Side-chain swaps in an antibody Fv against a Bacillota cupin protein

The site on this cupin type-2 domain-containing protein from Bacillota posed a problem of mixed chemistry. Its strands and loops placed nonpolar side chains, which benefit from burial, beside charged and polar ones, which need water or a partner.

Target sequence: MQVVTVNKIRKEDRPGITMKTIFDESIIEGGRTMMGTVSIPAGARIPIEGFGAHEQDEYGLVLKGSILTMSGGKEYRVSSGQATFIPRGEEHWAYNDGQEDCEIVWILVNR

Starting antibody Fv: VH: QVQLVQSGAEVKKPGASVKVSCKASGYTFKLLFINWMRQAPGQGLEWMGWIFPKNKQATYADKFQGRVTFTLDTSISTAYMELSRLRSDDTAVYYCARIRGSFFFFIIFDIWGQGTLVTVSS VL: DVVMTQSPLSLPVTLGQPASISCRSSQSVSFSKSNSGLHWYLQKPGQSPQLLIYEGRKRASGVPDRFSGSGSGTDFTLKISRVEAEDVGVYYCMQSLKLPATFGQGTKLEIK

Predicted structure:
């Protein structure tokens, strides 16, 4: 078992958000899974413009705050205690229209 | 049609300052980071930093910290780069560019200005 | 800073022949096995750079399919399957996984 303290992980150089990778695919030989966190300040959007998509399946859990998201052509509000699944290739964006940081655990899985 | 149009070429003496403008059109200016790069004659490209128009926060590459300032005039969708205490090795073409949105937040420059030649000679 | 090293620095090519440009980084610029903070630009004579390939292998809009990108970690390759006269210019790789964003030295492609 490996234990890491997320508060001690150096944030990645990303514009406008705080993103941390906790475990990358190298945690195990042949690994296909990444796990991390993102903190999305009030008024921030991911991506900054348009839609994003990626080759990984995405699992998410909102720890704090809420996010407005468009995914697969449908709009959702996802709040603390709710989990999400976005299949690979699905176009999506997220926007924090709230007043506090939105904190999310994300997991990306290559098939 | 998205465009970045820069100010014209300038000739400066060592010790002077230069201010290059970059006017954006065809997209919502405050939503996307503006980056500055330069290219000395016969050399490769060098990233100088960025500014986010929405909050006017700038990040400068360490090499330019203390000599470069990025500013904005959002009413005319224009970014500015000012470089002070010019030296002969600051002679370069200066470019502005915007970031293409990426889900992983990579800095990808999809639209570049035409470049501004700044010549520093004694 | 992440140092980006290109080879070759000069690449004379006969029209219609393939070309290959290597880019090596001093540390990994991959976010994942599938996604890299590695991008390719072409600067044609007298022009500003234009985006060719982003995230290691994705072609930018309007870029012909004879351009392809591959690689991961510290080693990346840009390939042109059949060089055309319009492909003349200087090719740069750039990493943007870590600040400062850094460019390779450039590879000048010429028709011989």
């Amino acid at each position: 078992m490996q234990v890491v303290t997320v508060n001690k992980i150096r944030k990645e150089d990303r514009p406008g958000i705080t993103m941390k990778t906790i475990f990358d695919e190298s945690i195990i030989e042949g690994g296909r899974t990444m796990m991390g966190t993102v903190s999305i300040p009030a008024g921030a959007r991911i991506p900054i413009e348009g839609f994003g998509a990626h080759e990984q399946d995405e699992y998410g859990l909102v720890l704090k705050g809420s996010i407005l998201t468009m995914s697969g052509g449908k709009e959702y509000r996802v709040s603390s205690g709710q989990a999400t699944f976005i299949p690979r290739g699905e176009e999506h964006w997220a926007y924090n229209d709230g007043q506090e940081d939105c904190e999310i655990v994300w997991i990306l899985v290559n098939r | 049609q998205v465009q970045l149009v820069q100010s014209g070429a300038e000739v400066k003496k060592p010790g002077a300052s230069v201010k290059v403008s970059c006017k954006a059109s065809g997209y919502t200016f405050k939503l996307l980071f503006i980056n500055w790069m330069r290219q000395a004659p016969g050399q490769g490209l060098e990233w100088m930093g960025w500014i986010f128009p929405k909050n006017k926060q700038a990040t400068y590459a360490d090499k330019f910290q203390g000599r470069v300032t990025f500013t904005l005039d959002t009413s005319i969708s224009t970014a500015y780069m000012e470089l002070s205490r010019l030296r002969s090795d600051d002679t370069a073409v200066y470019y502005c560019a915007r970031i293409r949105g990426s889900f992983f937040f990579f800095i990808i420059f999809d639209i570049w200005g035409q470049g501004t030649l700044v010549t520093v000679s004694s | 800073d992440v140092v980006m090293t290109q080879s070759p620095l000069s690449l004379p090519v006969t029209l219609g022949q393939p070309a290959s440009i290597s880019c090596r980084s001093s540390q990994s610029v991959s976010f994942s096995k599938s996604n890299s903070g590695l991008h390719w630009y072409l600067q044609k004579p007298g022009q500003s750079p234009q985006l060719l390939i982003y995230e290691g292998r994705k072609r930018a809009s309007g870029v012909p399919d004879r351009f392809s990108g591959s690689g991961s970690g510290t080693d990346f390759t840009l390939k042109i399957s059949r060089v055309e006269a319009e492909d003349v210019g200087v090719y740069y790789c750039m990493q943007s996984l870590k600040l400062p964003a850094t460019f390779g030295q450039g590879t000048k492609l010429e028709i011989k």

Binder residues are labelled VH or VL and numbered sequentially along each chain, without an antibody numbering scheme. All structures, and the effect of every sequence change, were computed rather than measured. Each mutant was built from and compared with the parent, the best design up to that point.

The first mutant combined VH F103M and F105R in CDR-H3. VH F103 had packed against target I46, G52, H54 and H92, and VH F105 against target R14, I17, M19 and I46. With this pair, the binder ended up with far worse predicted binding, and the parent was kept. No reliable pose emerged. An arginine among nonpolar residues and beside target R14 was a plausible cause, though losing the VH F103 ring may also have mattered.

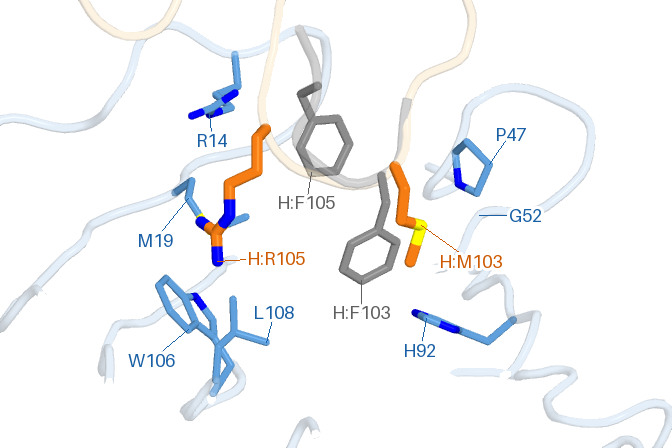
VH F103M and F105R near target R14, M19, G52 and H92, with old side chains gray, new ones orange and target residues blue. In every panel, a dashed line is a polar contact in that particular model; the discussion ignores those that don't recur across predictions.

The next mutant carried VH G101Q with VL F31W and A60F. Only VL F31 had made steady contact, with target M19, M34 and W106. In silico, affinity declined relative to the parent. VH Q101 lay against target I48 and hydrogen-bonded to its backbone, VL W31 met target M34, W106 and L108, and VL F60 made no lasting contact. VH F103 lost target I46, G52 and H92, which may have outweighed the gains.

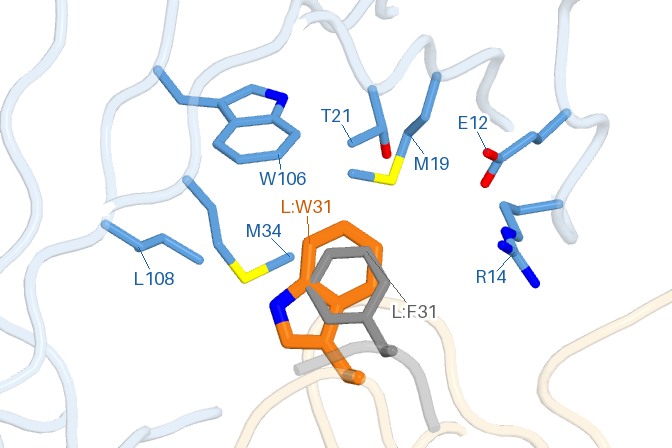
VL F31W among target M19, T21, M34, W106 and L108.

VH F105R was then paired with VL S34N. The phenylalanine had rested on target R14, I17, M19 and I46, while the serine had only grazed target E55, Q56 and N110. The pair was predicted to be very unfavorable for binding. The Fv could not be placed with confidence, and a second such result with VH F105R suggested that this position tolerated a positive charge poorly.

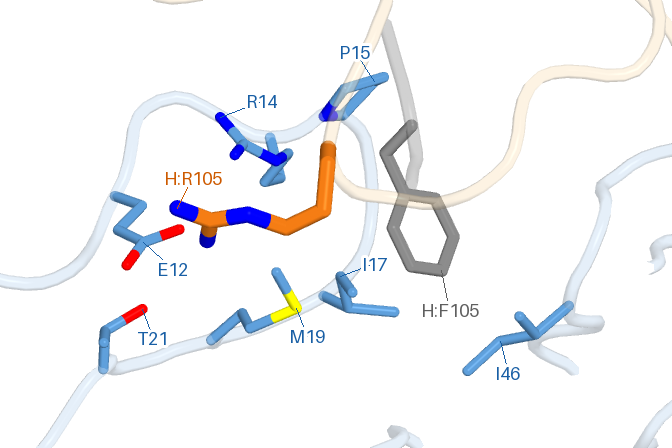
VH F105R, laid onto the parent's pose, near target R14, I17, M19 and I46.

Another mutant joined VH L31A and F33I to VL S34L. VH L31 had brushed target I48, VH F33 had packed against target P15 and I48, and VL S34 had lightly touched target E55, Q56 and N110. With these swaps, the binder ended up binding better in the prediction, and it became the parent. VH A31 and I33 kept their predecessors' contacts, while VL L34 now packed against target E55 and N110. Leucine plausibly covered the carbon portions of these polar residues, though its contribution was not isolated. The gain came despite the loss of VH L32 packing on target I48 and a VL L97 backbone hydrogen bond to target R14.

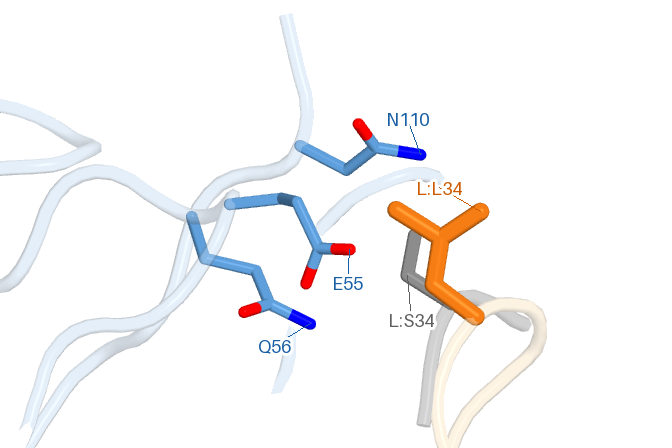
VL S34L beside target E55, Q56 and N110.

VH F106L and VL L99V came next. VH F106 had lain against target R14, and VL L99 had held target D13 through packing and a backbone hydrogen bond. Computed affinity fell far below the parent's. There was no dependable pose to inspect, but both swaps stayed nonpolar, so size or shape may have mattered along this target loop.

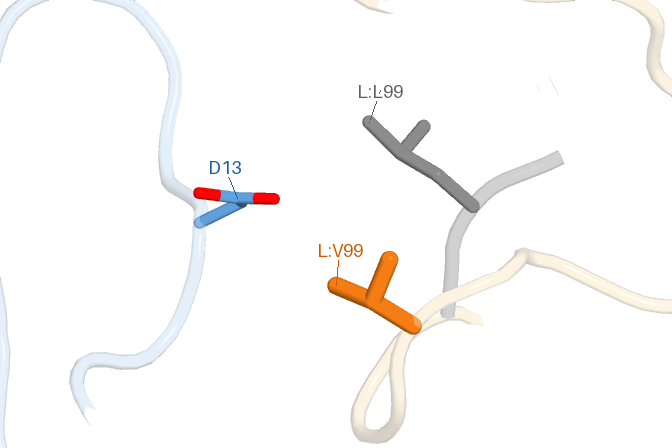
VL L99V beside target D13.

VL K33Q was tried with VL L99R. VL K33 had packed on target E25, bonded to it through the binder's backbone, and hydrogen-bonded to the backbone of target G31. VL L99 had engaged target D13. The swaps were predicted to be strongly unfavorable for binding. No pose was settled enough to explain why, but putting arginine near an aspartate was evidently no guarantee of a gain.

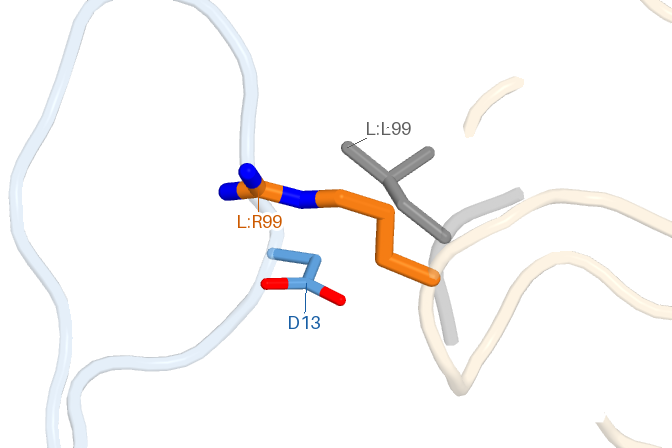
VL L99R, laid onto the parent's pose, beside target D13.

The following mutant carried VH K54Y, G101P and F104E. VH K54 and G101 had skimmed target G43 and P47, respectively. VH F104 had packed on target H54, with its backbone hydrogen-bonded to target R14. Here the binder ended up with worse predicted binding. VH Y54 still only skimmed target G43, VH P101 had no steady partner, and VH F103 lost target G52 and H92. VH E104 sat near target E58, so repulsion between the acids probably contributed.

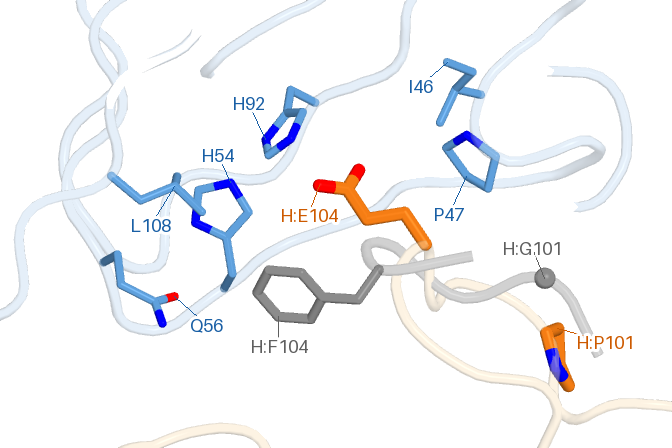
VH F104E and G101P near target P47, H54, Q56 and H92.

VH R98N, I99W and F105W were made together. VH R98 had formed a salt bridge with target E49, VH I99 had lacked steady contact, and VH F105 had rested on target R14, I17 and I46. In silico, affinity dropped below the parent's. The salt bridge vanished, VH W99 reached target P15, and VH W105 lay against target M19, W106 and L108. VH W50 and F52 gained packing along target D13 to P15, but VL F31 lost target M19 and VL L99 lost its bond to target D13. The larger ring at VH 105 may have competed for space with VL F31.

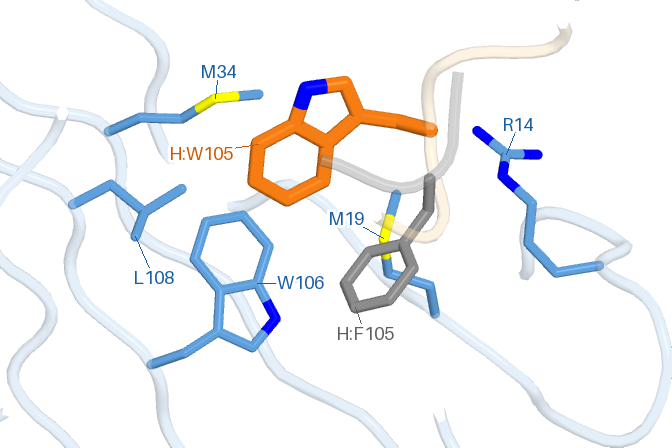
VH F105W near target R14, M19, W106 and L108, with the parent laid onto the mutant's pose.

VH F104L and F106E were combined with VL S32D. Both phenylalanines had contacted target R14, VH F104 had also met target H54, and the serine had grazed target E25, M34 and Q56. The set was predicted to be highly unfavorable for binding. It gave no trustworthy pose. Losing two rings could have been costly, as could adding an acid near target E25.

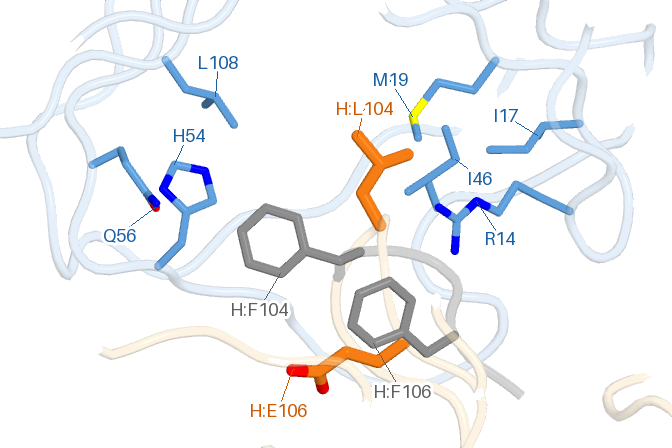
VH F104L and F106E near target R14, I17, H54 and L108.

VH F104H and F106W replaced the same phenylalanines, which had packed on target H54 and R14, respectively. With these rings, the binder ended up far worse in predicted binding. Its placement was uncertain, but the result suggested that aromatic character alone was not enough: histidine is more polar than phenylalanine, and tryptophan bulkier.

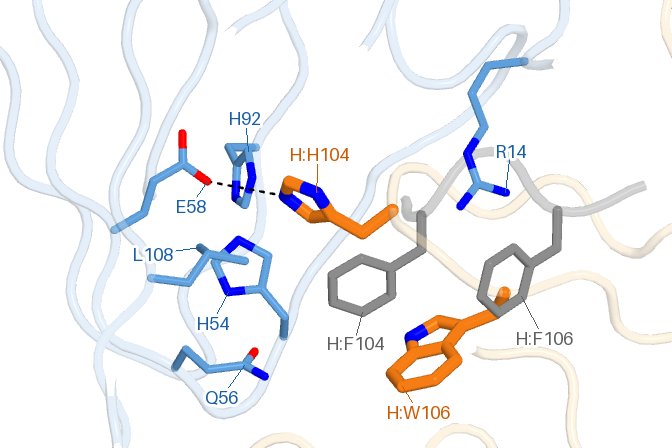
VH F104H and F106W near target R14, H54, E58 and H92.

Next came VH G101T and S102I with VL F31Y. The two VH residues had brushed target P47, and VL F31 had packed on target M19 and M34. Modelled affinity declined steeply relative to the parent. No convincing pose was available to show the cause. Two beta-branched residues may have strained CDR-H3, or the tyrosine hydroxyl may have been buried without a partner.

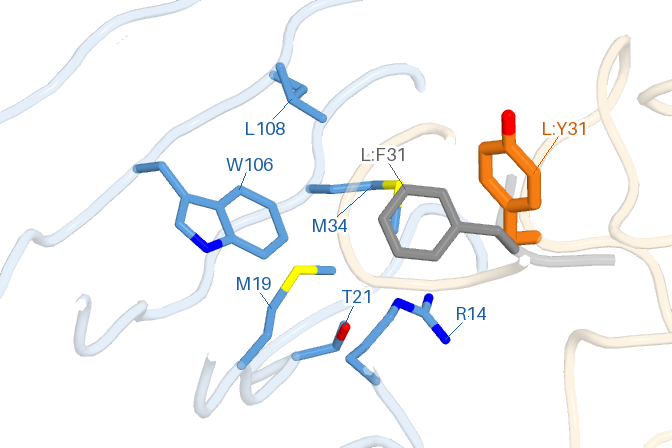
VL F31Y, laid onto the parent's pose, among target M19, T21, M34 and W106.

VH F106V was joined by VL R57N and L97V. VH F106 had lain on target R14, VL R57 had formed a salt bridge with target E55, and VL L97 had made slight contact with target D13 and R14. The combination was predicted to be very unfavorable for binding. The pose was unresolved, though removing both a ring and a charge pair offered a likely explanation.

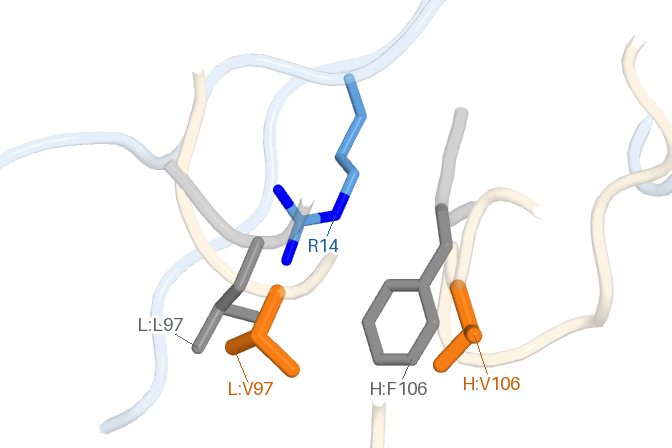
VH F106V and VL L97V around target R14.

Another mutant carried VH F103E with VL K33R and N35R. VH F103 had packed on target G52, H54 and H92, VL K33 had engaged target E25 and G31, and VL N35 had hydrogen-bonded to target E55 and Q56. The binder ended up with much worse predicted binding. The pose shifted, leaving VH E103 just touching target P47 and VL R35 without those hydrogen bonds. VL R33 kept target E25 but approached the like charge of target R32. CDR-H3 gained contacts with target P15, I46 and E49, while the binder's backbone bonds to target D13 and R14 disappeared. Poorly placed charges probably helped displace the Fv.

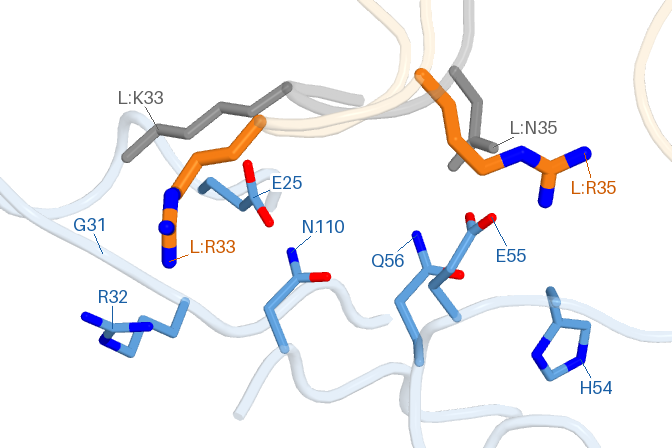
VL K33R and N35R near target E25, R32, E55 and Q56.

VH K54L was paired with VL F31W. The lysine had skimmed target G43, and the phenylalanine had packed on target M19 and M34. In silico, affinity improved over the parent, and both swaps were carried forward. VH L54 settled against target G43 and A44. VL W31 packed on target M34, W106 and L108 and hydrogen-bonded to target T21, while VL S32 gained packing on target M34. An indole, with its broad face and NH donor, plausibly suited this nonpolar patch edged by threonine. VL F31W had also appeared in a losing mutant, however, so the surrounding swaps mattered.

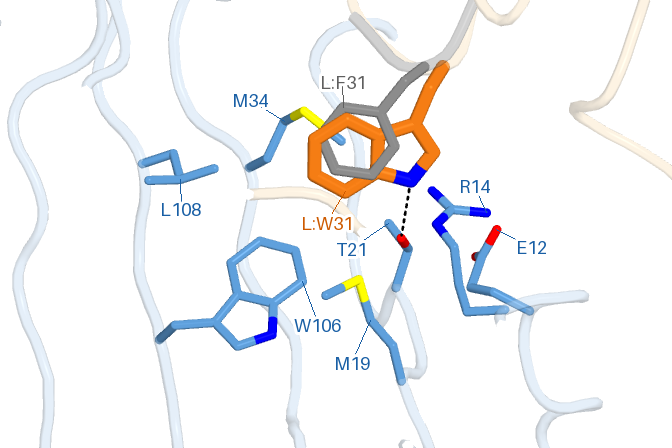
VL F31W near target T21, M34, W106 and L108.

VH R98N and F104D were then combined with VL R57N. VH R98 and VL R57 had formed salt bridges with target E49 and E55, respectively. VH F104 had packed on target H54 and L108 and bonded through its backbone to target R14. The swaps were predicted to be unfavorable for binding. Both bridges were lost, along with some packing by VH F103 and F105. New hydrogen bonds from VH D104 to target H92 and from VL S32 to target Q56 apparently did not compensate.

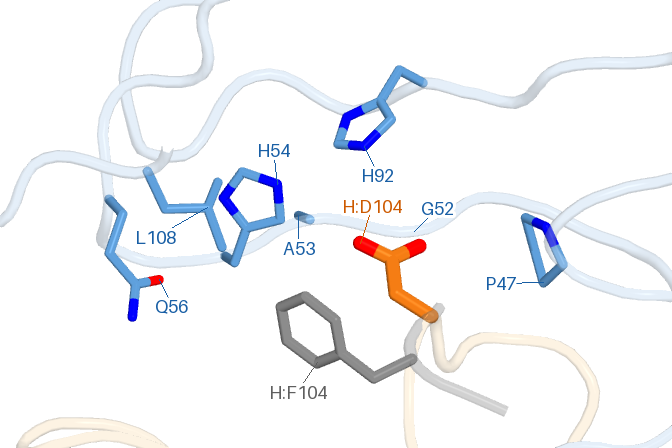
VH F104D near target H54, Q56, H92 and L108.

VH A31F, P53A and G101Q were tried together. VH A31 had grazed target I48, VH G101 had brushed target P47 and I48, and VH P53 had made no steady contact. The binder ended up with better predicted binding, and all three swaps were kept. VH F31 packed against target R45, I48 and Y95, and VH Q101 against target I48, while VH A53 still had no steady partner. Fuller coverage of this patch probably outweighed VH F105 losing target I48 and VL K98 approaching the like charge of target R10.

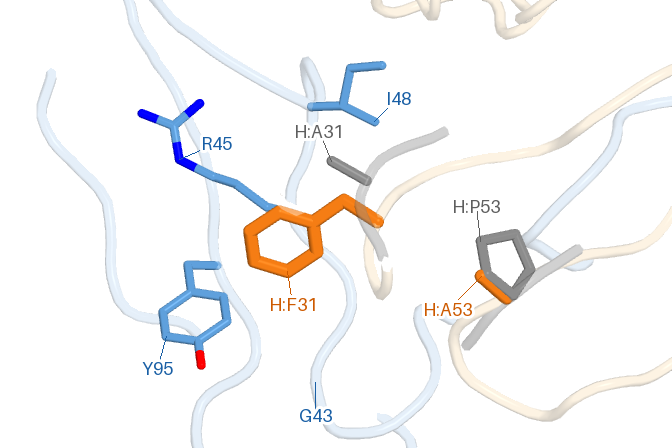
VH A31F and P53A near target G43, R45, I48 and Y95.

This mutant was the best design overall, with far better predicted binding than the start and an interface modelled with moderate confidence. It differed from the start by VH L31F, F33I, P53A, K54L and G101Q, and by VL F31W and S34L.

Final sequence: VH: QVQLVQSGAEVKKPGASVKVSCKASGYTFKFLIINWMRQAPGQGLEWMGWIFALNKQATYADKFQGRVTFTLDTSISTAYMELSRLRSDDTAVYYCARIRQSFFFFIIFDIWGQGTLVTVSS VL: DVVMTQSPLSLPVTLGQPASISCRSSQSVSWSKLNSGLHWYLQKPGQSPQLLIYEGRKRASGVPDRFSGSGSGTDFTLKISRVEAEDVGVYYCMQSLKLPATFGQGTKLEIK

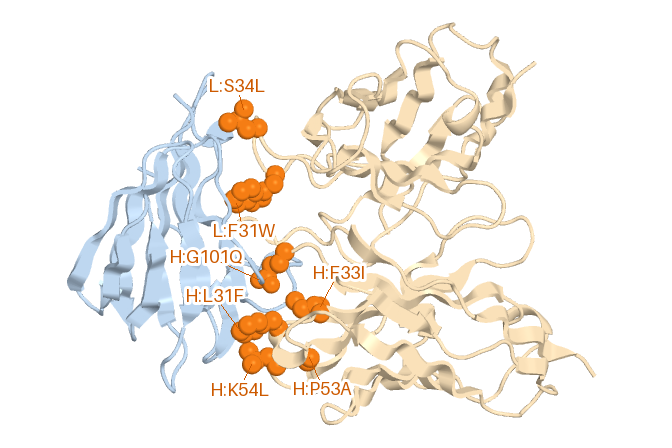
The final complex, with the target pale blue, the binder pale orange and side chains that differ from the start as orange spheres.

Because the swaps always came in groups, the preferences at single positions remained inferences. The predictions favored a core of phenylalanines at VH 103 to 106, covering target R14, I17, I46, H54 and H92. Around it they favored added packing: an aromatic ring at VH 31, leucines at VH 54 and VL 34, and tryptophan at VL 31. They also favored retaining the polar anchors, namely VH R98 and VL R57 opposite target E49 and E55, VL K33 at target E25 and G31, VL N35 at target Q56, and the backbone of VL L99 at target D13.

The changes to avoid were chiefly in the phenylalanine core, where every mutant fared worse, whether it brought in a charge, a smaller side chain or a different ring. Mutants that removed the salt bridges or replaced VL K33 or L99 also lost ground. The predicted gains came from leaving the core and its anchors in place while turning light contacts at the rim into close, mostly nonpolar packing.